The target is a cupin domain-containing protein.

Target sequence: MQRGIIPINQFFELEYRYHDKDMNYKYFNRRFEIYLIGKKGAQKVYILHMDNCDIRPGKWAPHIHRASNVAKKLYFGVTTLNWNEIKENFLAAIIAEIGDTYKADAKKAVVNLLSPKL

Starting nanobody, numbered sequentially along its chain: EVQLVESGGGLVQAGGSLRLSCAASGFTFSRNTMYWYRQAPGKEREWVAAISANGYAVYADSVKGRFTISRDNSKNTVYLQMNSLKPEDTAVYYCNVNLYRGDYGYTNYWGQGTQVTVSS

Co-folded model of the target and the binder:
Amino acid sequence: MQRGIIPINQFFELEYRYHDKDMNYKYFNRRFEIYLIGKKGAQKVYILHMDNCDIRPGKWAPHIHRASNVAKKLYFGVTTLNWNEIKENFLAAIIAEIGDTYKADAKKAVVNLLSPKL
Amino acid sequence: EVQLVESGGGLVQAGGSLRLSCAASGFTFSRNTMYWYRQAPGKEREWVAAISANGYAVYADSVKGRFTISRDNSKNTVYLQMNSLKPEDTAVYYCNVNLYRGDYGYTNYWGQGTQVTVSS
Repeated sequence: MQRGIIPINQFFELEYRYHDKDMNYKYFNRRFEIYLIGKKGAQKVYILHMDNCDIRPGKWAPHIHRASNVAKKLYFGVTTLNWNEIKENFLAAIIAEIGDTYKADAKKAVVNLLSPKL
Repeated sequence: EVQLVESGGGLVQAGGSLRLSCAASGFTFSRNTMYWYRQAPGKEREWVAAISANGYAVYADSVKGRFTISRDNSKNTVYLQMNSLKPEDTAVYYCNVNLYRGDYGYTNYWGQGTQVTVSS
């Protein structure tokens, strides 16, 4: 599985990118990026994403980037890949950005994200 | 080349049902989210429903509980079961896929549409 879209509703979607196995990426079997995208007609707007693509020591854990502050990262306190815990942290970041109105829709979409281990 | 071919539209009495089909070709159907949109005369095209590669379905509020999107990956086909139809559901219904094209990014592909007319 390389990339795909998980719909949230008419206003938002998740875009996932699961990279191929990279033998130089020693902290995880697989790098992943998952984006929260806003939709306005035909236009897509980047809102935030989660990734584990930073290879610097102490920076490898899954973390959040926001369009509103791309320099500030929020790291999860994970020592191993626990996909459900990572999804819960991602959902919290989504809700903090888009508010409670679409919380249920966002939760359903995040529950349906496939594990990058596949 | 990417092709999306809708079928199953027609004239139906209010409260009736229709099942739309969209036959897809020219891309890896089983890996892509499929969409239904509709466009009524004089209105903008509006999103109706989507179904992810693994079968997760979402709906516009106006059709929740009445419409069901489904897919058959073995037939490269996406469906829209429309129940409890209302005159305001009258529109041309379009199948859509948003495909990643490498350096081009995501590109929308549309079928030619199928007319649904709901009479009172």

All structures and binding outcomes here are computational predictions, and none has been measured.

## Variant 1: T33D and Y35H

T33D and Y35H in the binder's CDR1 loop are predicted to weaken binding greatly. Thr33 originally hydrogen-bonds to the backbone of target Ile5 and packs against target Pro7, while Tyr35 grazes the target's Ile5, Glu13 and Lys39. The variant has no reliable bound structure. A charged aspartate may sit poorly among those nonpolar residues, though histidine could share the blame.

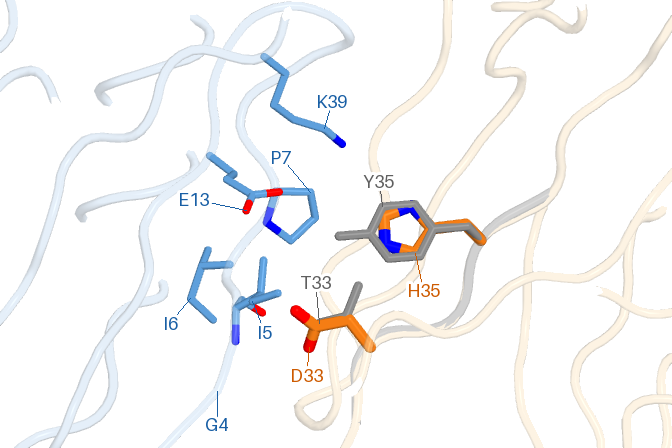
T33D and Y35H on the earlier pose near target Ile5, Pro7 and Glu13, with old side chains gray, new ones orange and target residues blue. Dashes in these pictures mark polar contacts in a single prediction; the discussion ignores those that don't recur across predictions.

## Variant 2: Y35F and Y106L

With Y35F and Y106L, the binder's predicted hold loosens sharply. Phenylalanine removes the hydroxyl from Tyr35, and leucine replaces a CDR3 ring that packs against target Ile5 and Glu15. No dependable pose emerges. Both mutations make the surface greasier, which may not suit the charged target residues nearby.

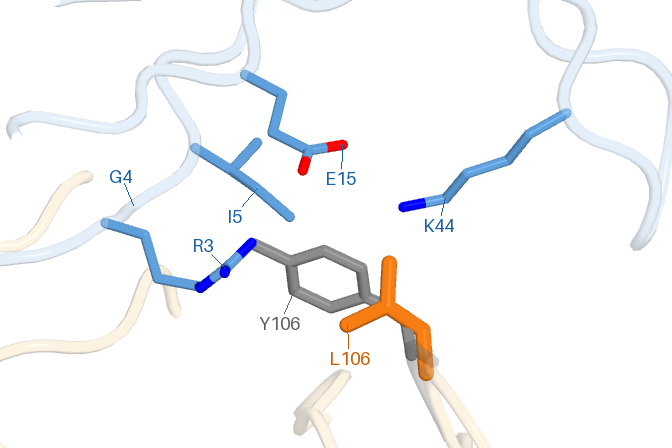
Y106L on the earlier pose, with target Arg3, Ile5, Glu15 and Lys44.

## Variant 3: Y100R and Y106K

Per the model, binding after Y100R and Y106K falls below that of the starting design. These CDR3 tyrosines pack against target Arg3 (Tyr100) and target Ile5 and Glu15 (Tyr106). Where their replacements settle is uncertain, but adding positive charge near the target's Arg3, Arg17 and Lys44 plausibly causes repulsion.

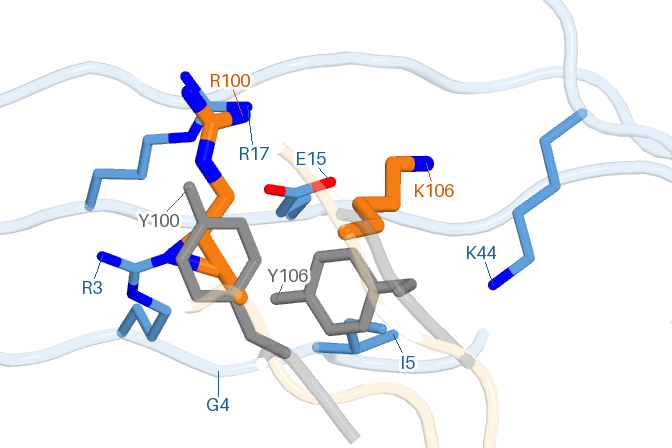
Y106K and Y100R, with target Arg3, Glu15, Arg17 and Lys44.

## Variant 4: R31I and T33V

R31I and T33V in CDR1 weaken predicted binding severely, leaving no trustworthy pose. The binder's Arg31 only brushes target Arg3, so it has little direct contact to lose. Valine is shaped like Thr33 but lacks its hydroxyl, making the hydrogen bond to the backbone of target Ile5 a likely casualty.

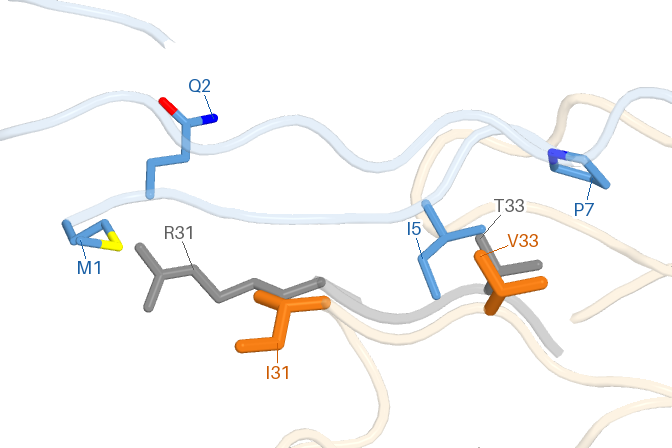
T33V and R31I, with target Met1, Gln2, Ile5 and Pro7.

## Variant 5: V58I, N98H and Y100D

With V58I, N98H and Y100D, the modelled grip becomes far looser. In the starting design, Val58 in CDR2 rests on target Pro7, Asn98 in CDR3 lightly touches target Ile5 and Lys44, and Tyr100 lies against target Arg3. The variant cannot be placed with confidence. Aspartate should complement an arginine, so the larger side chains at 58 and 98 may be crowding the interface, or aspartate may be too short to replace the ring's packing.

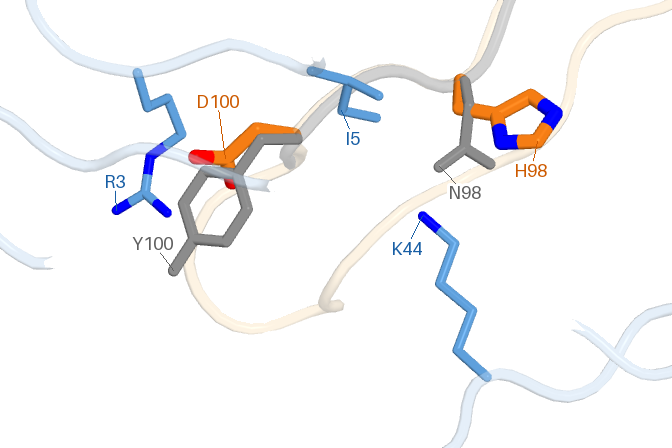
N98H and Y100D on the earlier pose, with target Arg3, Ile5 and Lys44.

## Variant 6: Y35L and Y100F

After Y35L and Y100F, computed binding drops far below the start, with no convincing bound structure. Phenylalanine keeps the ring that meets target Arg3, whereas leucine gives up both ring and hydroxyl near target Glu13 and Lys39. That suggests the binder's position 35 matters more than its light contacts imply, although the mutations are not tested separately.

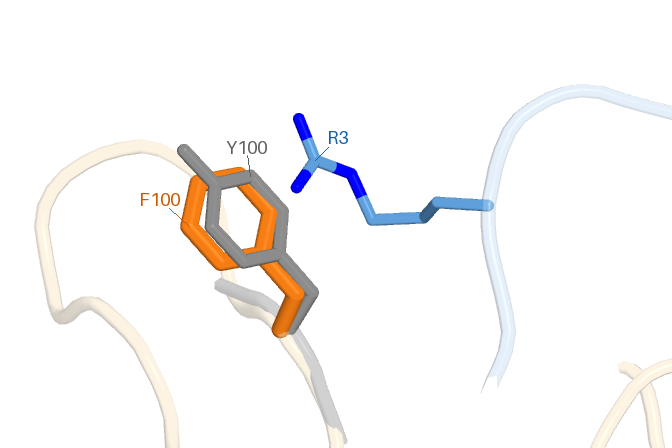
Y100F on the earlier pose, beside target Arg3.

## Variant 7: T33V and Y100R

T33V and Y100R in the binder are expected to weaken binding greatly, and the pose is again unresolved. Valine cannot supply the hydroxyl of Thr33 to the backbone of target Ile5, and arginine puts a like charge where Tyr100 meets target Arg3. Either could be costly. The starting design remains the best design so far.

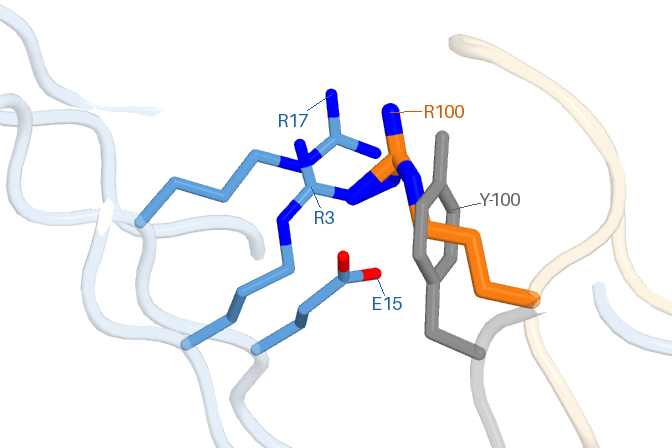
Y100R, with target Arg3, Glu15 and Arg17.

## Variant 8: R31T and Y100E

With R31T and Y100E, the predicted hold tightens. Thr31 brushes target Arg3 just as the arginine did. Glu100 keeps the old tyrosine's packing on Arg3 and adds a salt bridge to target Arg17. Elsewhere, binder Tyr35 gains a hydrogen bond to target Glu13, and binder Asn108 gains one to the backbone of target Ala42.

Glutamate reaches farther than aspartate, which may let it both pack and pair with a charge. Removing the binder's Arg31 could also ease repulsion. Both mutations carry forward in the new best design so far.

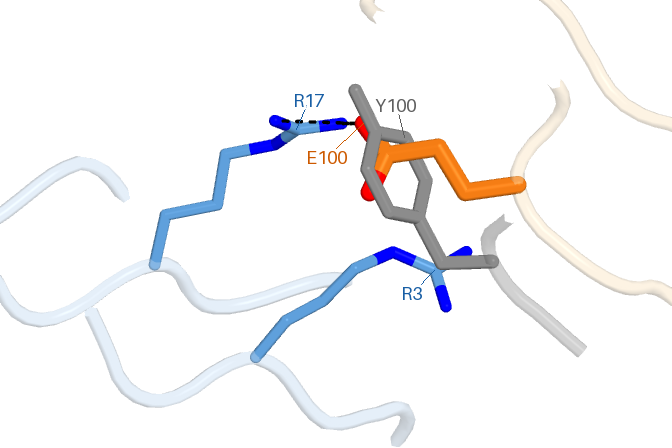
Y100E, with target Arg3 and Arg17.

## Variant 9: N32W, N54E and Y106L

Per the model, N32W, N54E and Y106L send binding well below the best design so far. Asn32 in CDR1 skims target Arg3, Asn54 in CDR2 skims target Asn112 and Leu114, and Tyr106 now packs against target Lys44. No reliable pose shows what replaces these contacts. Tryptophan's bulk, glutamate's charge or the loss of the tyrosine's packing could each contribute.

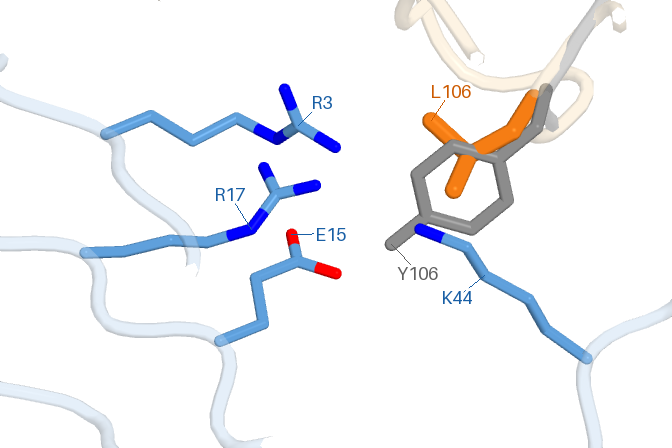
Y106L on the earlier pose, with target Arg3, Glu15, Arg17 and Lys44.

## Variant 10: Y56H and Y106S

Y56H and Y106S in the binder strengthen predicted binding. Tyr56 in CDR2 lies across the target's Ile6 and Pro7 and its helical Lys108, Ala109 and Asn112. Histidine gives up Ile6 and Ala109 but hydrogen-bonds to the Pro7 backbone. Ser106 leaves target Lys44 and only grazes target Arg3. Meanwhile, binder Val58 gains packing on target Asn9, and the backbone of binder Asp61 hydrogen-bonds to target Gln10.

The ring at 106 is evidently dispensable here, and a small polar residue may let the binder settle differently. Both mutations are kept.

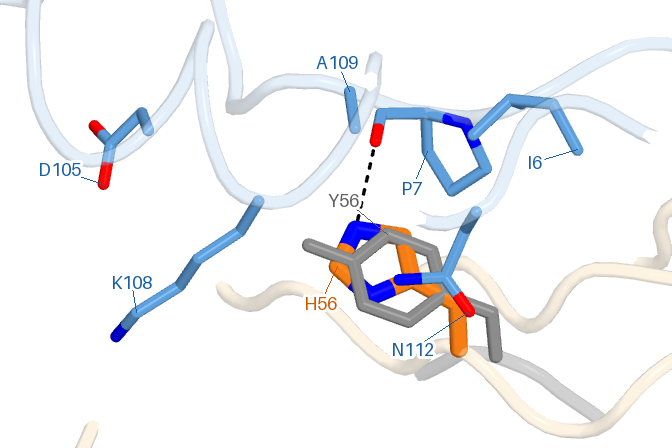
Y56H, with target Ile6, Pro7, Lys108, Ala109 and Asn112.

## Variant 11: T33S and Y35P

With T33S and Y35P, the modelled hold slackens dramatically and no clear pose survives. In the best design so far, Thr33 both hydrogen-bonds to and packs on target Ile5, while Tyr35 hydrogen-bonds to target Glu13. Serine keeps the hydroxyl but loses a methyl group. Proline cannot make the tyrosine's bond and may distort the binder's strand.

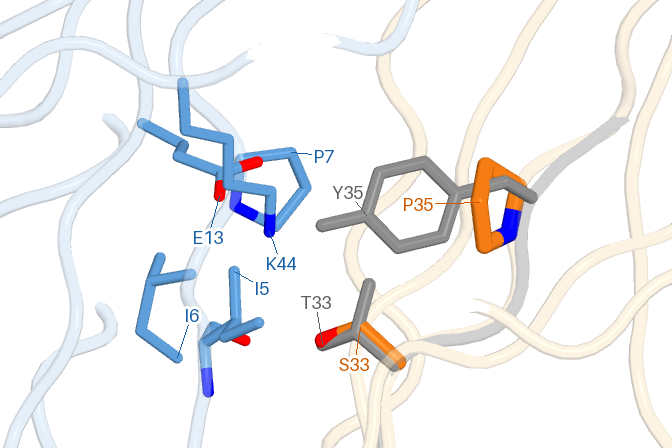
T33S and Y35P on the earlier pose, with target Ile5, Pro7 and Glu13.

## Variant 12: D103E and S106R

Computed binding after D103E and S106R moves steeply downward, with no credible pose. Both CDR3 residues make only glancing contact beforehand, Asp103 with target Arg17 and Ser106 with target Arg3. Glutamate preserves the charge at 103, so the likelier trouble is a long, positive side chain at 106 near the target's Arg3 and Lys44.

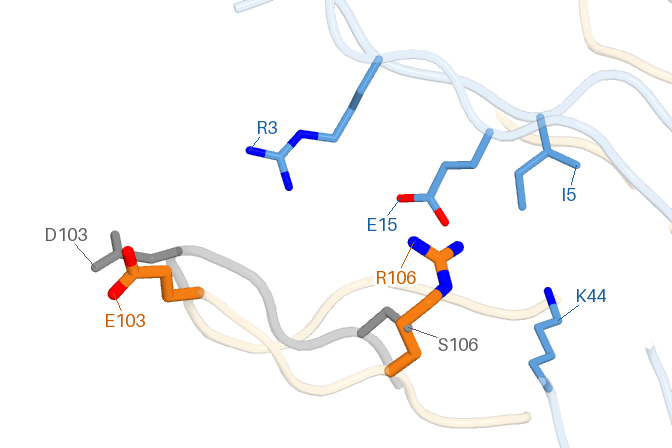
S106R and D103E, with target Arg3, Glu15 and Lys44.

## Variant 13: Y104L and S106L

Y104L and S106L in CDR3 are predicted to weaken binding greatly. Tyr104 just reaches target Arg17, and Ser106 just reaches target Arg3. The leucines cannot be placed reliably, and such faint contacts explain little. Nonpolar side chains may be a poor match for this charged patch.

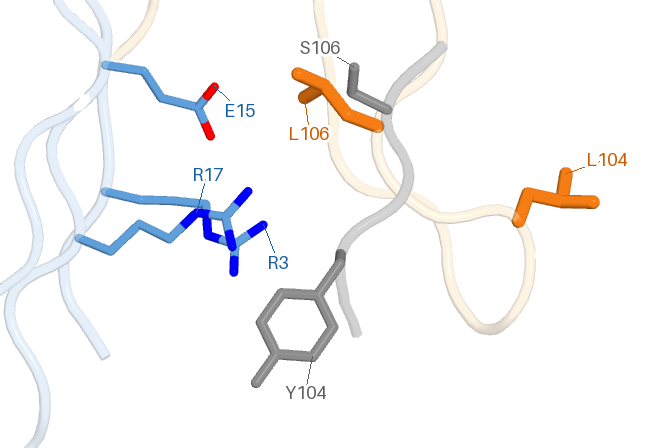
S106L and Y104L, with target Arg3, Glu15 and Arg17.

## Variant 14: N32K and L99F

With N32K and L99F, the expected hold loosens considerably. Position 32 has no stable target contact before or after, and Phe99 in CDR3 loses leucine's slight touch on target Arg3. The larger losses lie elsewhere. Binder Asn98 gives up the backbone and side-chain hydrogen bonds it has by now formed with Arg3, and framework Tyr37 stops packing on target Ala42. The mutations may act indirectly, by shifting the loops that position those residues.

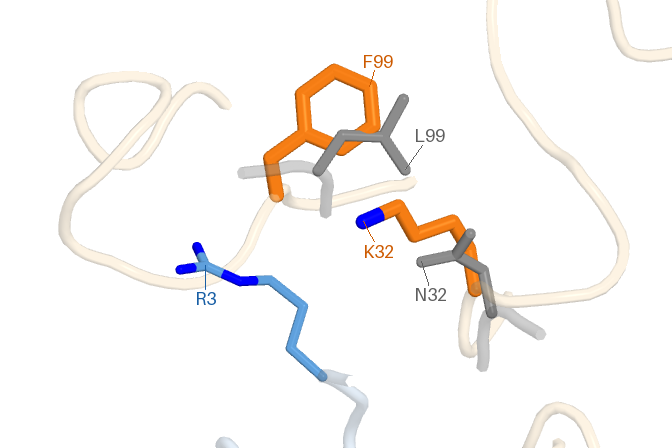
L99F and N32K, with target Arg3.

## Variant 15: T33Y, A50R and S106G

Per the model, binding after T33Y, A50R and S106G falls far below the best design so far. Thr33 fits against target Ile5, and Ala50 in CDR2 against target Pro7, so much larger side chains probably have no room. Glycine also removes the serine side chain near target Arg3 and may make CDR3 floppier. The variant finds no well-defined pose.

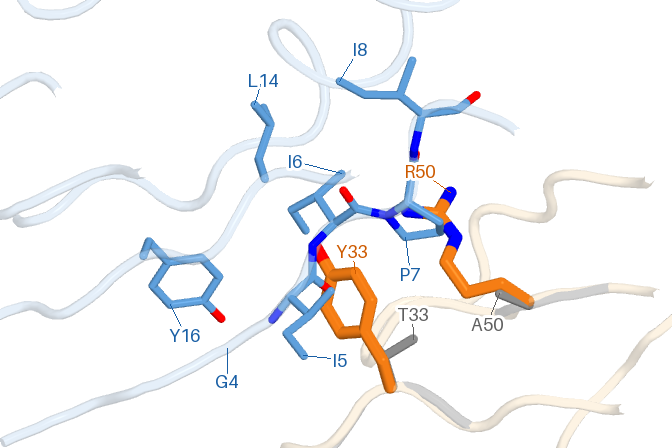
T33Y and A50R on the earlier pose, with target Ile5, Ile6, Pro7 and Ile8.

## Variant 16: Y35F, Y59S and N108I

Y35F, Y59S and N108I in the binder sharply weaken modelled binding and leave the pose uncertain. Binder Tyr59 and Asn108 make only marginal contact, with target Gln10 and Ala42 respectively. The clearest chemical loss is the hydroxyl that Tyr35 offers target Glu13. Every replacement of this tyrosine has fared badly, though always alongside other mutations.

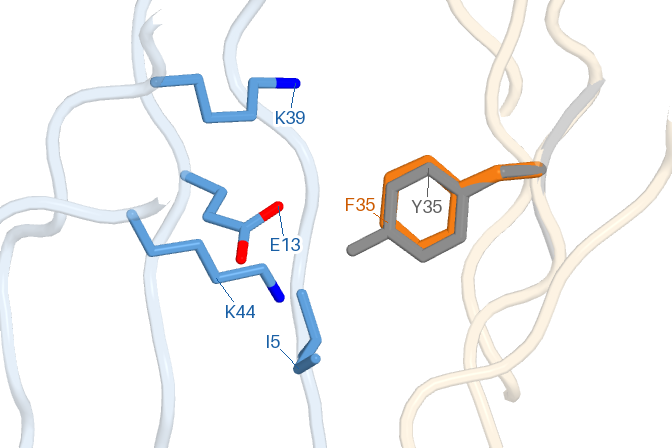
Y35F on the earlier pose, with target Ile5, Glu13, Lys39 and Lys44.

## Variant 17: H56Y, V58A and D103E

With H56Y, V58A and D103E, the predicted hold tightens. The restored Tyr56 trades histidine's backbone hydrogen bond for renewed packing on target Ile6 and Ala109. Ala58 keeps target Pro7 but releases Ile8 and Asn9, and Glu103 makes no lasting contact. In the framework, Trp47 gains packing on target Lys39, Asp61 adds a side-chain hydrogen bond to target Gln10, and Lys64 forms a salt bridge with target Asp105.

A smaller residue at 58 may let the framework come closer, though no single mutation can take the credit. All three are kept.

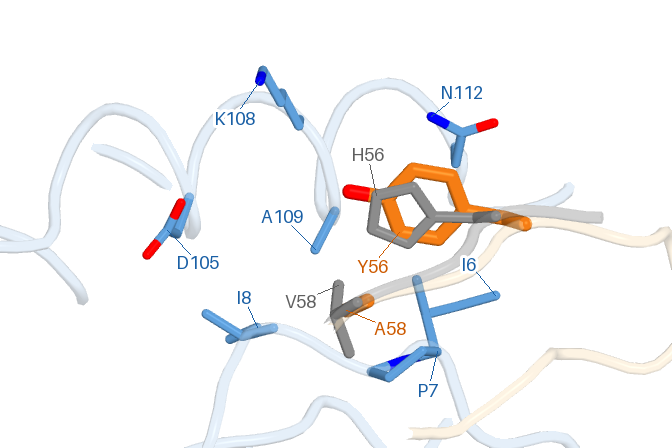
H56Y and V58A, with target Ile6, Pro7, Ile8, Lys108, Ala109 and Asn112.

## What this target wants

Variant 17 is the best design overall, differing from the start by R31T, V58A, Y100E, D103E and Y106S. Its predicted binding is far better than the start's, with moderate confidence in the modelled interface.

Final sequence: EVQLVESGGGLVQAGGSLRLSCAASGFTFSTNTMYWYRQAPGKEREWVAAISANGYAAYADSVKGRFTISRDNSKNTVYLQMNSLKPEDTAVYYCNVNLERGEYGSTNYWGQGTQVTVSS

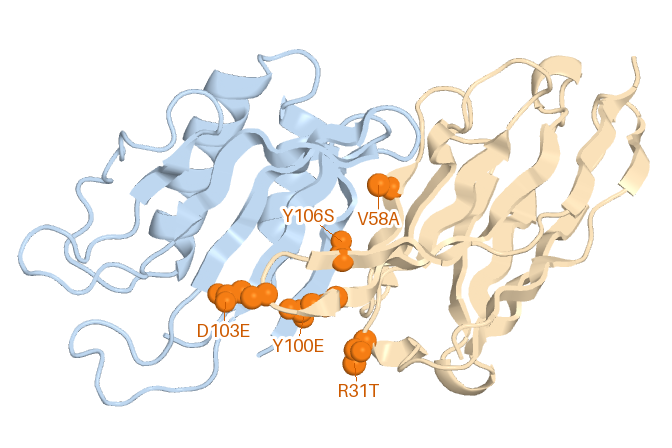
The final complex, with the target pale blue, the binder pale orange and side chains that differ from the start as orange spheres.

The predictions favor a close fit along the target's N-terminal strand. Binder Thr33 supplies a compact hydrogen-bonding side chain at target Ile5, and small residues at binder positions 50 and 58 rest on target Pro7. A ring at 56, tyrosine or histidine, spans that proline and the neighboring helix. Binder Tyr35 packs on Ile5 and hydrogen-bonds to target Glu13 and Lys44.

At target Arg3, the models favor hydrogen bonds from binder Asn98, packing from Glu100 and a small polar residue at 106. Glu100's salt bridge to target Arg17 does not persist in the final model. The framework contributes too, with Tyr37 and Trp110 on target Ala42, Trp47 on target Asn9, Gln10 and Lys39, and Asp61 bonded to Gln10. Binder Lys64 pairs with target Asp105, perhaps offsetting the like charge of Asp61 nearby.

The predictions argue against replacing binder Thr33 or Tyr35, adding bulk near target Pro7, putting positive charge at binder position 100 or 106, or using leucine at 106. Since every variant combines mutations, these preferences are inferences from the pattern across variants.